# Designing a minibinder against a SEC-C domain-containing protein

The binder covers a surface of helices, strands and loops on a SEC-C domain-containing protein from an Anaerolineae bacterium. One helix displays glutamine, isoleucine and phenylalanine side chains, beside an aromatic-rich patch and several polar loops. All structures and binding effects described here are computed predictions, not laboratory observations.

Target sequence: MMKISPNAPCPCGRGLKYKKCCGALHRGQPAVTPEDLMRSRYSAYALKNVAYIMKTTHPLSPHYQANPAAWEAQLKIFCDTTRFEKLNVLSTQKGSTPDEGYVTYRATMFQGTRDISSTERSLFRRLQGRWLYVEGK

Starting binder, 76 residues: GEKEREKYEEILLEAFDLLAKQFYKLGKNKGESDEEIVDMVVEKIKAKLKKENFEIPEEELRENLRKAILILKRGI

Predicted starting complex, target first:
């Protein structure tokens, strides 16, 4: 994980200091909403906090990998080769139950000179009281 | 045992580094399939390890490389 000053702006772009924003979630506070979780995962990617990305992935997600060493290494390569410039949260939607929600966001990202920015509508589900990432489109 | 597993993990990290370089070099989605990139990486790793007389679980390596490509393409 990259070191970040607790007083630095949170990478998620919400306008708060890291320690009072995604940093609290990275230290173990549970996300209250799917948007909070999505912002904390974006910040984790930007800070190369791969353990947090893995921990917040739903076990039934198609992106979940049973081999943690290989999964960690794969995520590390992505984080090491990607520059995370900006996050814009575009909308949120409730799912069909209280334990399901959607966040639509645009992440501005580059791999070298290649613009890999994308817009995704991400699905989150609550499992045992914790919001977890499932998948996106 | 443990030393063989540790060596496999080192090889896997090297394979992921090579995969990322090939992925960026080839301009992804302009003519090279994901399997062609995987094949190139696997063949380079196998050629290196042949000189060391070390065999790897090739199918496991290929699957891990396919997953890595999906992560590189999907983003976050």
């Amino acid at each position: 994980m990259m070191k970040i000053s607790p007083n630095a702006p949170c990478p998620c772009g919400r306008g708060l200091k890291y320690k009072k924003c995604c940093g609290a979630l990275h230290r173990g506070q549970p996300a209250v909403t799917p948007e909070d979780l999505m912002r904390s995962r974006y910040s984790a990617y930007a800070l190369k906090n791969v353990a947090y990305i893995m921990k917040t992935t739903h076990p039934l997600s198609p992106h979940y990998q049973a081999n943690p060493a290989a999964w960690e290494a794969q995520l590390k390569i992505f984080c090491d080769t990607t520059r995370f410039e900006k996050l814009n949260v575009l909308s949120t939607q409730k799912g069909s139950t209280p334990d399901e929600g959607y966040v639509t966001y645009r992440a501005t990202m580059f791999q070298g000179t290649r613009d890999i920015s994308s817009t995704e509508r991400s699905l989150f589900r609550r499992l045992q009281g914790r919001w977890l990432y499932v998948e996106g489109k | 045992g443990e030393k063989e597993r540790e060596k496999y993990e080192e090889i896997l990290l090297e394979a992921f580094d090579l995969l990322a370089k090939q992925f960026y070099k080839l301009g992804k989605n302009k003519g090279e399939s994901d399997e062609e990139i995987v094949d190139m990486v696997v063949e380079k790793i196998k050629a290196k390890l042949k000189k060391e007389n070390f065999e790897i679980p090739e199918e496991e390596l290929r699957e891990n490389l396919r997953k890595a490509i999906l992560i590189l393409k999907r983003g976050i």

The binder meets the target through its first and third helices and its C-terminal tail. Replacements always refer to the binder. Each trial is compared with the template, the best design up to that point, which is initially the starting binder.

## Trial 1

F23L/Y24N/L72A/I76V shrinks four side chains. F23 grazes target R114, Y24 hydrogen-bonds to target T81 and Q111, L72 rests on target F78, and I76 lies among target Y42, Y45, F78, F84 and Y105.

The set is predicted to impair binding and is dropped. The model cannot place this variant reliably. Loss of nonpolar surface at several sites is a plausible cause.

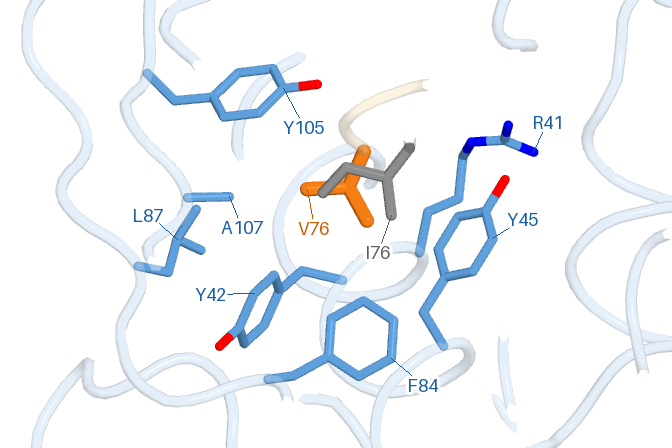
I76V near target Y42, Y45, F84 and Y105, with the old side chain in gray, the new in orange and target residues in blue. Only one of the repeated predictions is pictured each time, with dashes for its possible hydrogen bonds; some don't hold up in repeat predictions, and the text doesn't count them.

## Trial 2

In A20P/I71V/I76L, the outgoing A20 brushes target I77 and T81, I71 sits against target Q74, L75 and F78, and I76 occupies the aromatic patch.

The variant is inferior by the score, with no dependable binding mode, so the template stays. Proline may disturb helix 1, and valine offers less surface at position 71.

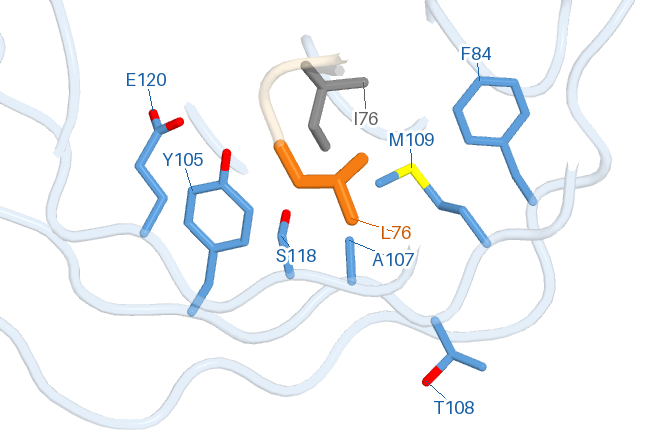
I76L overlaid on the template's pose, near target F84, Y105 and M109.

## Trial 3

Next comes N64R/R74K/G75M/I76E. N64 forms a backbone hydrogen bond with target Q74, R74 leans on target H63, G75 skims target Y45 and F78, and I76 contacts the aromatic patch.

By the model, this design is far less likely to bind, and it is discarded. Its placement is uncertain, but a carboxylate at position 76 would be costly to bury among nonpolar rings.

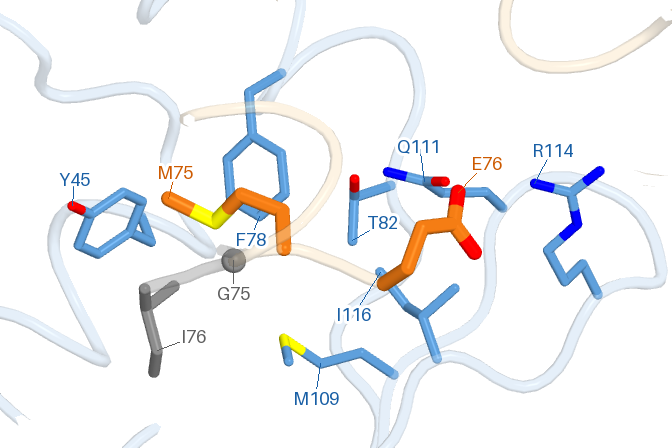
I76E and G75M overlaid on the template's pose, near target Y45, F78 and M109.

## Trial 4

F16Y/D17L/I71D alters F16, which lies against target A73, Q74 and I77, along with D17, which just reaches target I77, and I71, which covers target Q74, L75 and F78.

These replacements are predicted to impair binding severely and are not kept. No reliable complex emerges. Aspartate probably suits neither helix 3 nor the leucine and phenylalanine facing it.

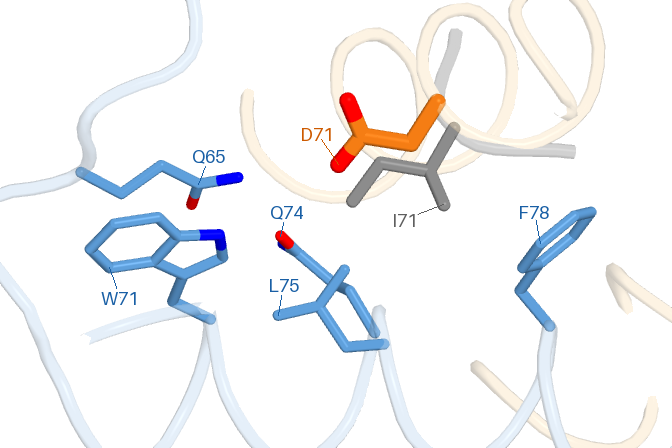
I71D overlaid on the template's pose, near target Q74, L75 and F78.

## Trial 5

F16Y/F23Q/Y24Q/K67S changes three aromatics and a lysine. F16 contacts target A73, Q74 and I77, F23 grazes target R114, Y24 bonds to target T81 and Q111, and K67 lies along target Q65.

The score rates the variant inferior, and the template stands. With the pose unresolved, one can only suspect that a more polar helix 1 packs less well.

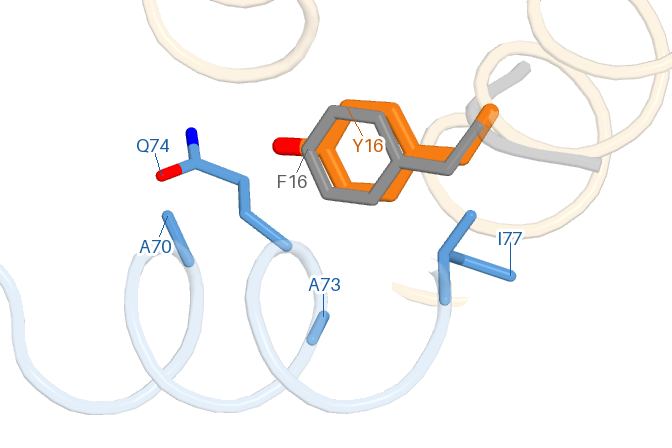
F16Y overlaid on the template's pose, near target A73, Q74 and I77.

## Trial 6

Y24E/A68V/I71P replaces Y24, the partner of target T81 and Q111, and two helix 3 residues that touch target Q74. I71 also reaches target L75 and F78.

The model finds this design less likely to bind and gives it no firm position, so it is set aside. Proline lacks a backbone NH and may distort helix 3 where it meets the target.

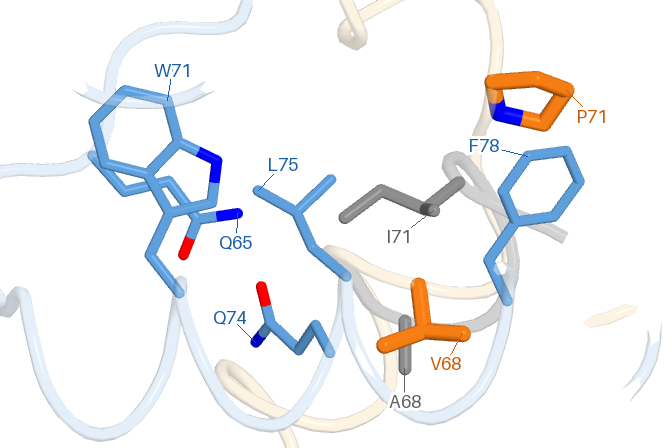
I71P and A68V overlaid on the template's pose, near target Q74, L75 and F78.

## Trial 7

In E9Y/N64F/R74G/I76F, E9 starts with no steady target contact. N64 has its backbone bond to target Q74, R74 rests on target H63, and I76 sits in the aromatic patch.

The combination is predicted to improve binding greatly and becomes the template. The binder shifts, and F76 nestles among target M38, R41, Y42, Y45, F84, Y105, A107 and M109, with backbone bonds to target Y105 and S122. Y9 meets target I77, and F64 adds packing against target Q74, while Y24 loses its bond to target Q111. The phenyl ring at 76 probably fills a pocket, and glycine may let the tail bend into it, though no replacement is tested alone.

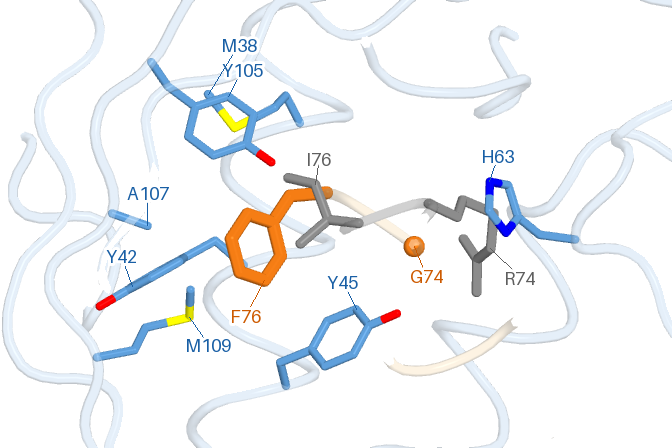
I76F and R74G near target M38, Y42, Y45, H63 and Y105, with the previous binder overlaid on the new pose.

## Trial 8

K21E/I71M/G75N acts on K21, now against target R114, on I71, still over target Q74, L75 and F78, and on G75, which has backbone bonds to target R41 and Y133.

This variant is far superior by the score and is the new template. N75 lies against target Y45 and F78, with backbone bonds to target R41 and E120. M71 keeps the same partners, while E21 only grazes target R114. Elsewhere, Y9 gains a hydrogen bond to target D80, and K67 one to the backbone of target P62. Asparagine may settle the tail, and flexible methionine may fit its site more closely.

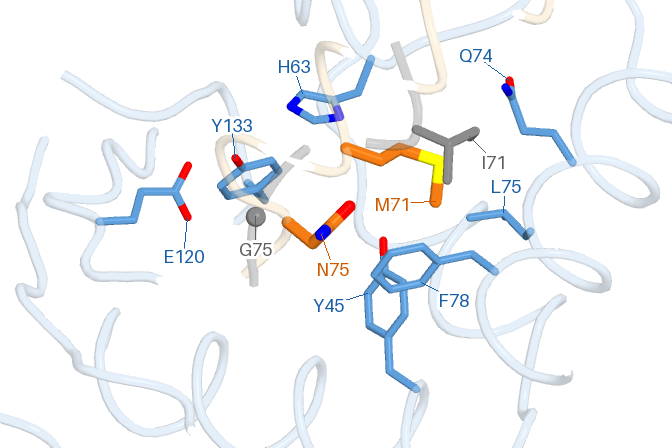
G75N and I71M near target Y45, Q74, L75, F78 and E120.

## Trial 9

L13V/E21D/F64L/A68L involves three light contacts: L13 with target I77 and T81, E21 with target R114, and A68 with target Q74. F64 packs against target Q74 and I77.

Binding is predicted to be impaired, so the template is retained. V13 meets target I77, D21 forms a salt bridge with target R114, and L68 presses on target Q74, yet L64 hardly reaches the target. Losing the ring at 64 may outweigh these gains.

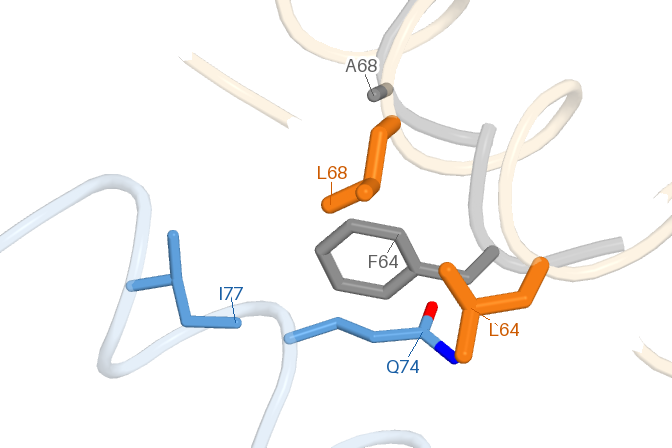
F64L and A68L near target Q74 and I77.

## Trial 10

The replacements are L13I/D17Q/M71I/N75I. L13 brushes target I77 and T81, D17 forms a salt bridge with target R114, M71 covers target Q74, L75 and F78, and N75 lies on target Y45 and F78.

The design is much less likely to bind, by the model, and is rejected. Q17 rests on target T81 and loses the salt bridge, although E21 picks one up. I71 and I75 keep their predecessors' packing partners, but the backbone bond from 75 to target E120 disappears, as does the bond from K67 to target P62. Branched isoleucines may fit these sites awkwardly.

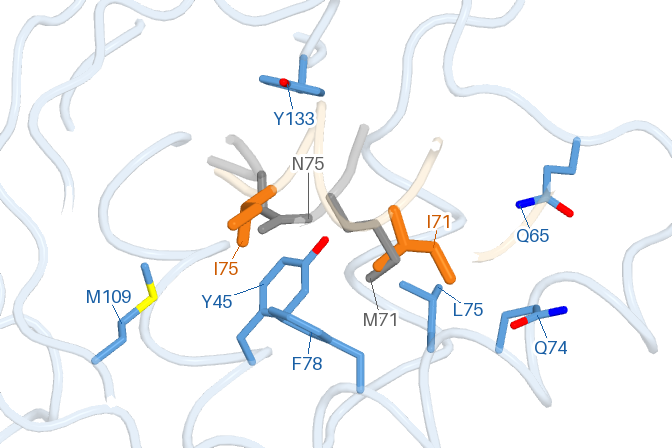
N75I and M71I near target Y45, Q74, L75 and F78.

## Trial 11

Y9F/Y24H/F64G changes three rings. Y9 lies on target K76 and I77 and hydrogen-bonds to target D80, Y24 contacts target R114 and I116, and F64 covers target Q74 and I77.

By the score the result is inferior, leaving the template unchanged. F9, lacking the hydroxyl, retains only target I77. H24 keeps only target R114, and G64 scarcely touches target Q74. Each loss could contribute.

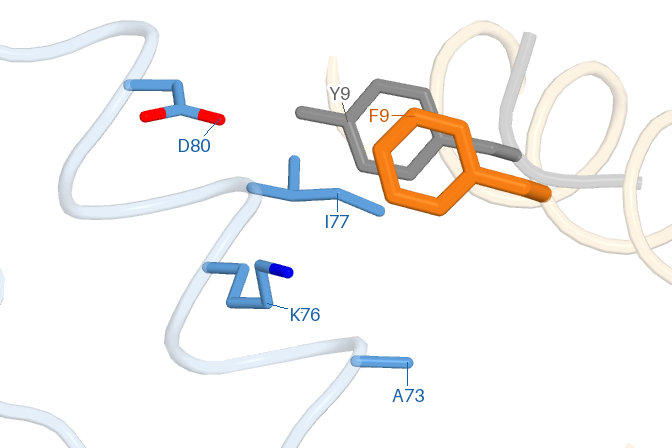
Y9F near target K76, I77 and D80.

## Trial 12

In G1S/L13A/A20S/Y24M, G1 has no steady target contact, L13 grazes target I77 and T81, A20 rests on target R114, and Y24 lies against target R114 and I116.

The model rates this design more likely to bind, and it takes over as the template. S20 adds a hydrogen bond to target Q111, M24 preserves both packing partners, and A13 fits against target I77. S1 makes no lasting contact, and N75 loses touch with target F78. The new bond and slimmer side chains may seat helix 1 better.

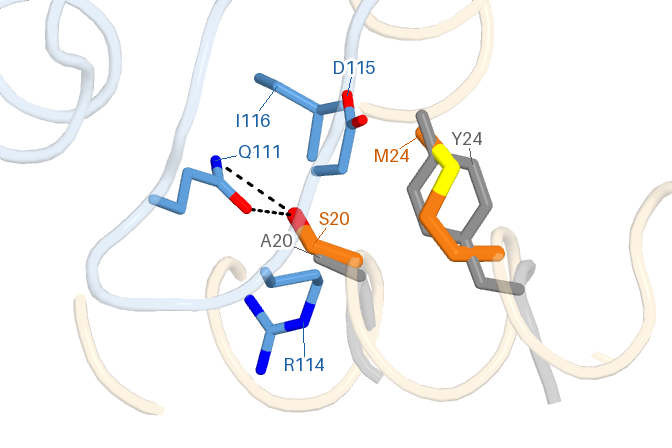
Y24M and A20S near target Q111, R114 and I116.

## Trial 13

M24R/L72E/G74K/F76Y replaces M24, on target R114 and I116, and F76, enclosed by target M38, Y42, Y45, F84, Y105 and M109. L72 skims target I116 and S118, and G74 skims target H63, Y105, E120 and Y133.

A large impairment of binding is predicted, with no trustworthy pose, and the template holds. The pocket may lack room for a hydroxyl, but lysine could also hinder the tail's bend, and R24 could repel target R114.

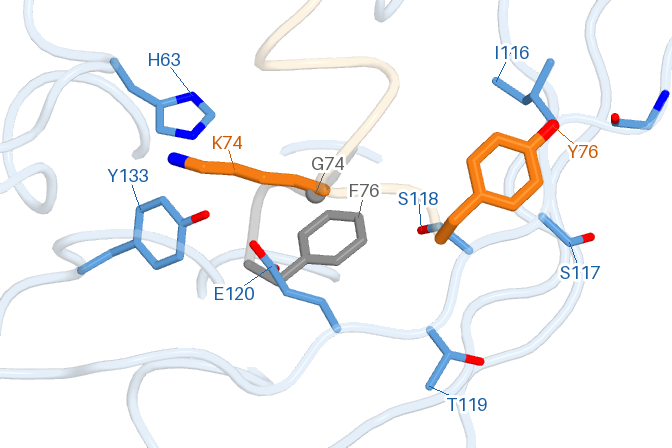
F76Y and G74K overlaid on the template's pose, near target H63, S118, E120 and Y133.

## Trial 14

S20I/M24Y/N75L/F76E alters S20, bonded to target Q111, M24, against target R114 and I116, and F76, in the pocket. N75 hydrogen-bonds to target Y45 and has backbone bonds to target R41, Y105 and E120.

The variant is far inferior by the score and is dropped. Its position is unresolved. It likely suffers from putting charge at a nonpolar site while removing two hydrogen-bonding side chains.

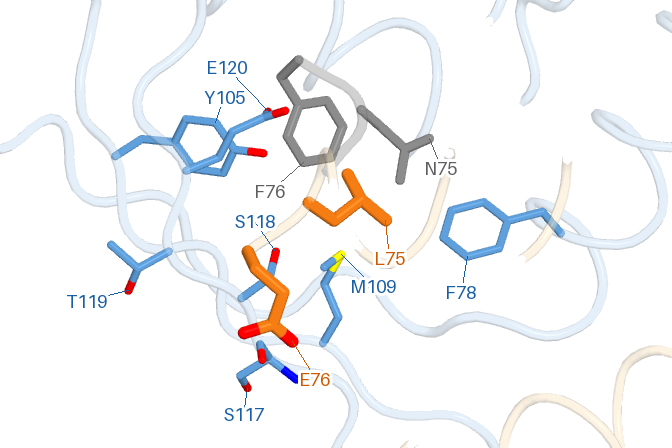
F76E and N75L overlaid on the template's pose, near target F78, Y105, M109 and E120.

## Trial 15

With L12G/L70V/L72Y/F76A, the outgoing L12 brushes target I77, L70 rests on target P62, L72 skims target I116 and S118, and F76 fills the pocket.

By the model, binding is far less likely, so the template remains. The binder shifts: A76 contacts only target Y45 and F78, Y72 meets target R114, V70 just reaches target H63, and G12 still brushes target I77. D17 loses its salt bridge. Alanine probably cannot anchor the tail, and glycine may weaken helix 1.

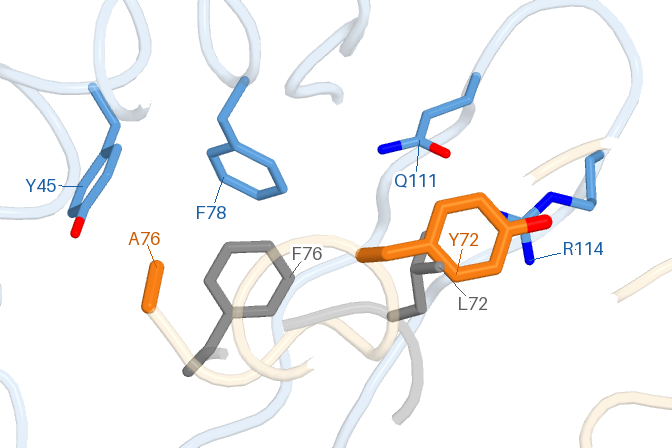
F76A and L72Y near target Y45, F78 and R114, with the previous binder overlaid on the new pose.

## Trial 16

Y9R/F64N/K67N changes Y9, on target K76, I77 and D80, and F64, on target Q74 and I77. K67 lies along target Q65 and bonds to the backbone of target P62.

The set is predicted to impair binding and is not adopted. R9 only grazes target I77, N64 trades packing for a hydrogen bond to target Q74, and N67 keeps target Q65 but loses target P62. Polar side chains seem poor substitutes for the rings around target I77.

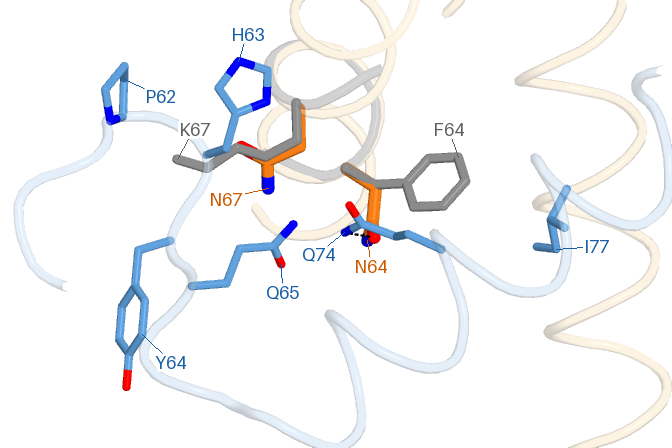
K67N and F64N near target P62, Q65, Q74 and I77.

## Trial 17

L70E/G74K/F76E puts charges in place of L70, which rests on target P62, G74, which skims target H63, Y105, E120 and Y133, and the pocket residue F76.

The score marks this design as far inferior, and it is discarded. No reliable arrangement is found, which is consistent with a pocket that disfavors glutamate and a tail that needs glycine.

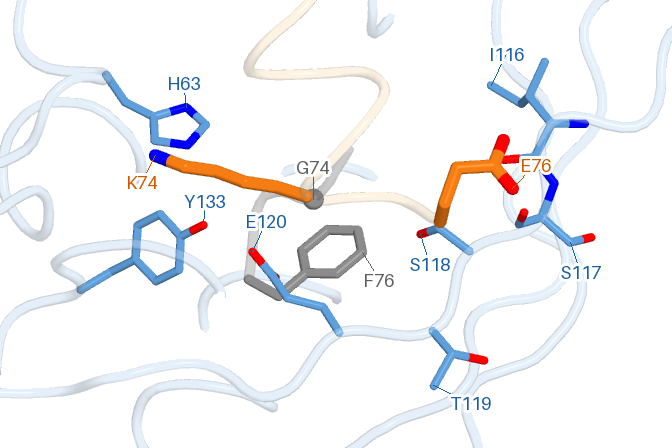
F76E and G74K overlaid on the template's pose, near target H63, E120 and Y133.

## Trial 18

F64R/G74R/N75L replaces F64, against target Q74 and I77, G74, lightly touching target H63 and nearby residues, and N75, bonded to target R41, Y45, Y105 and E120.

The replacements are predicted to impair binding greatly, and the template is kept. R64 hydrogen-bonds to target Q65 and Q74, and R74 reaches target E135 and G136. L75 packs against target Y45, F78 and M109 but keeps only the backbone bond to target R41. Y9 loses target I77 and D80. Even with F76 retained, the new contacts apparently cannot offset these losses.

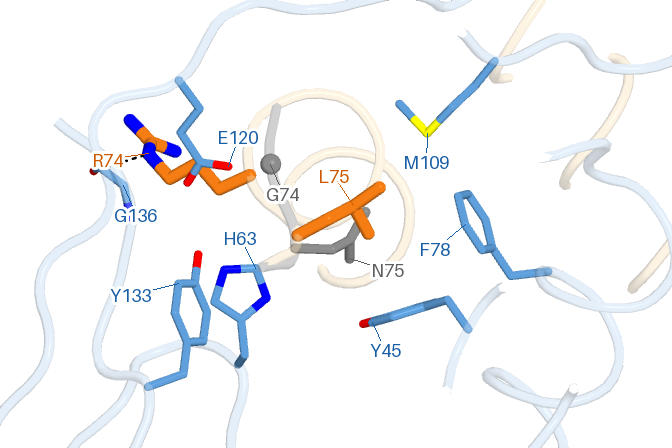
N75L and G74R near target Y45, F78, M109 and G136.

## What the target wants from a binder

The best design carries the replacements from trials 7, 8 and 12. It is far superior to the start by the score, and its interface is predicted with confidence.

Final binder: SEKEREKYYEILAEAFDLLSEQFMKLGKNKGESDEEIVDMVVEKIKAKLKKENFEIPEEELREFLRKAILMLKGNF

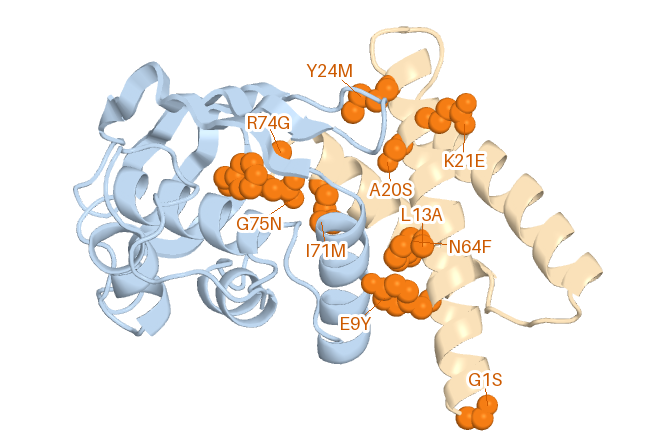
The final complex, with the target in pale blue, the binder in pale orange and side chains that differ from the start as orange spheres.

Because replacements come in groups, preferences at single positions remain inferences. The predictions favor a tail of G74, N75 and F76: glycine probably for the bend, asparagine for hydrogen bonding at target Y45, and phenylalanine for the pocket formed by target M38, Y42, Y45, F84, Y105 and M109.

Along the target helix bearing Q74, I77 and F78, they favor aromatic binder residues at 9, 16 and 64, a small A13 and a flexible, nonpolar M71. The hydroxyl of Y9 also reaches target D80. At the edges, D17 pairs with target R114, S20 bonds to target Q111, M24 covers target R114 and I116, and K67 and L70 engage target P62.

The predictions argue against charged or small residues at binder position 76, long basic residues at 74, nonpolar residues at 75, loss of the ring at 64, and proline in the contacting helices. An added salt bridge or hydrogen bond is not enough when packing or tail contacts are lost elsewhere.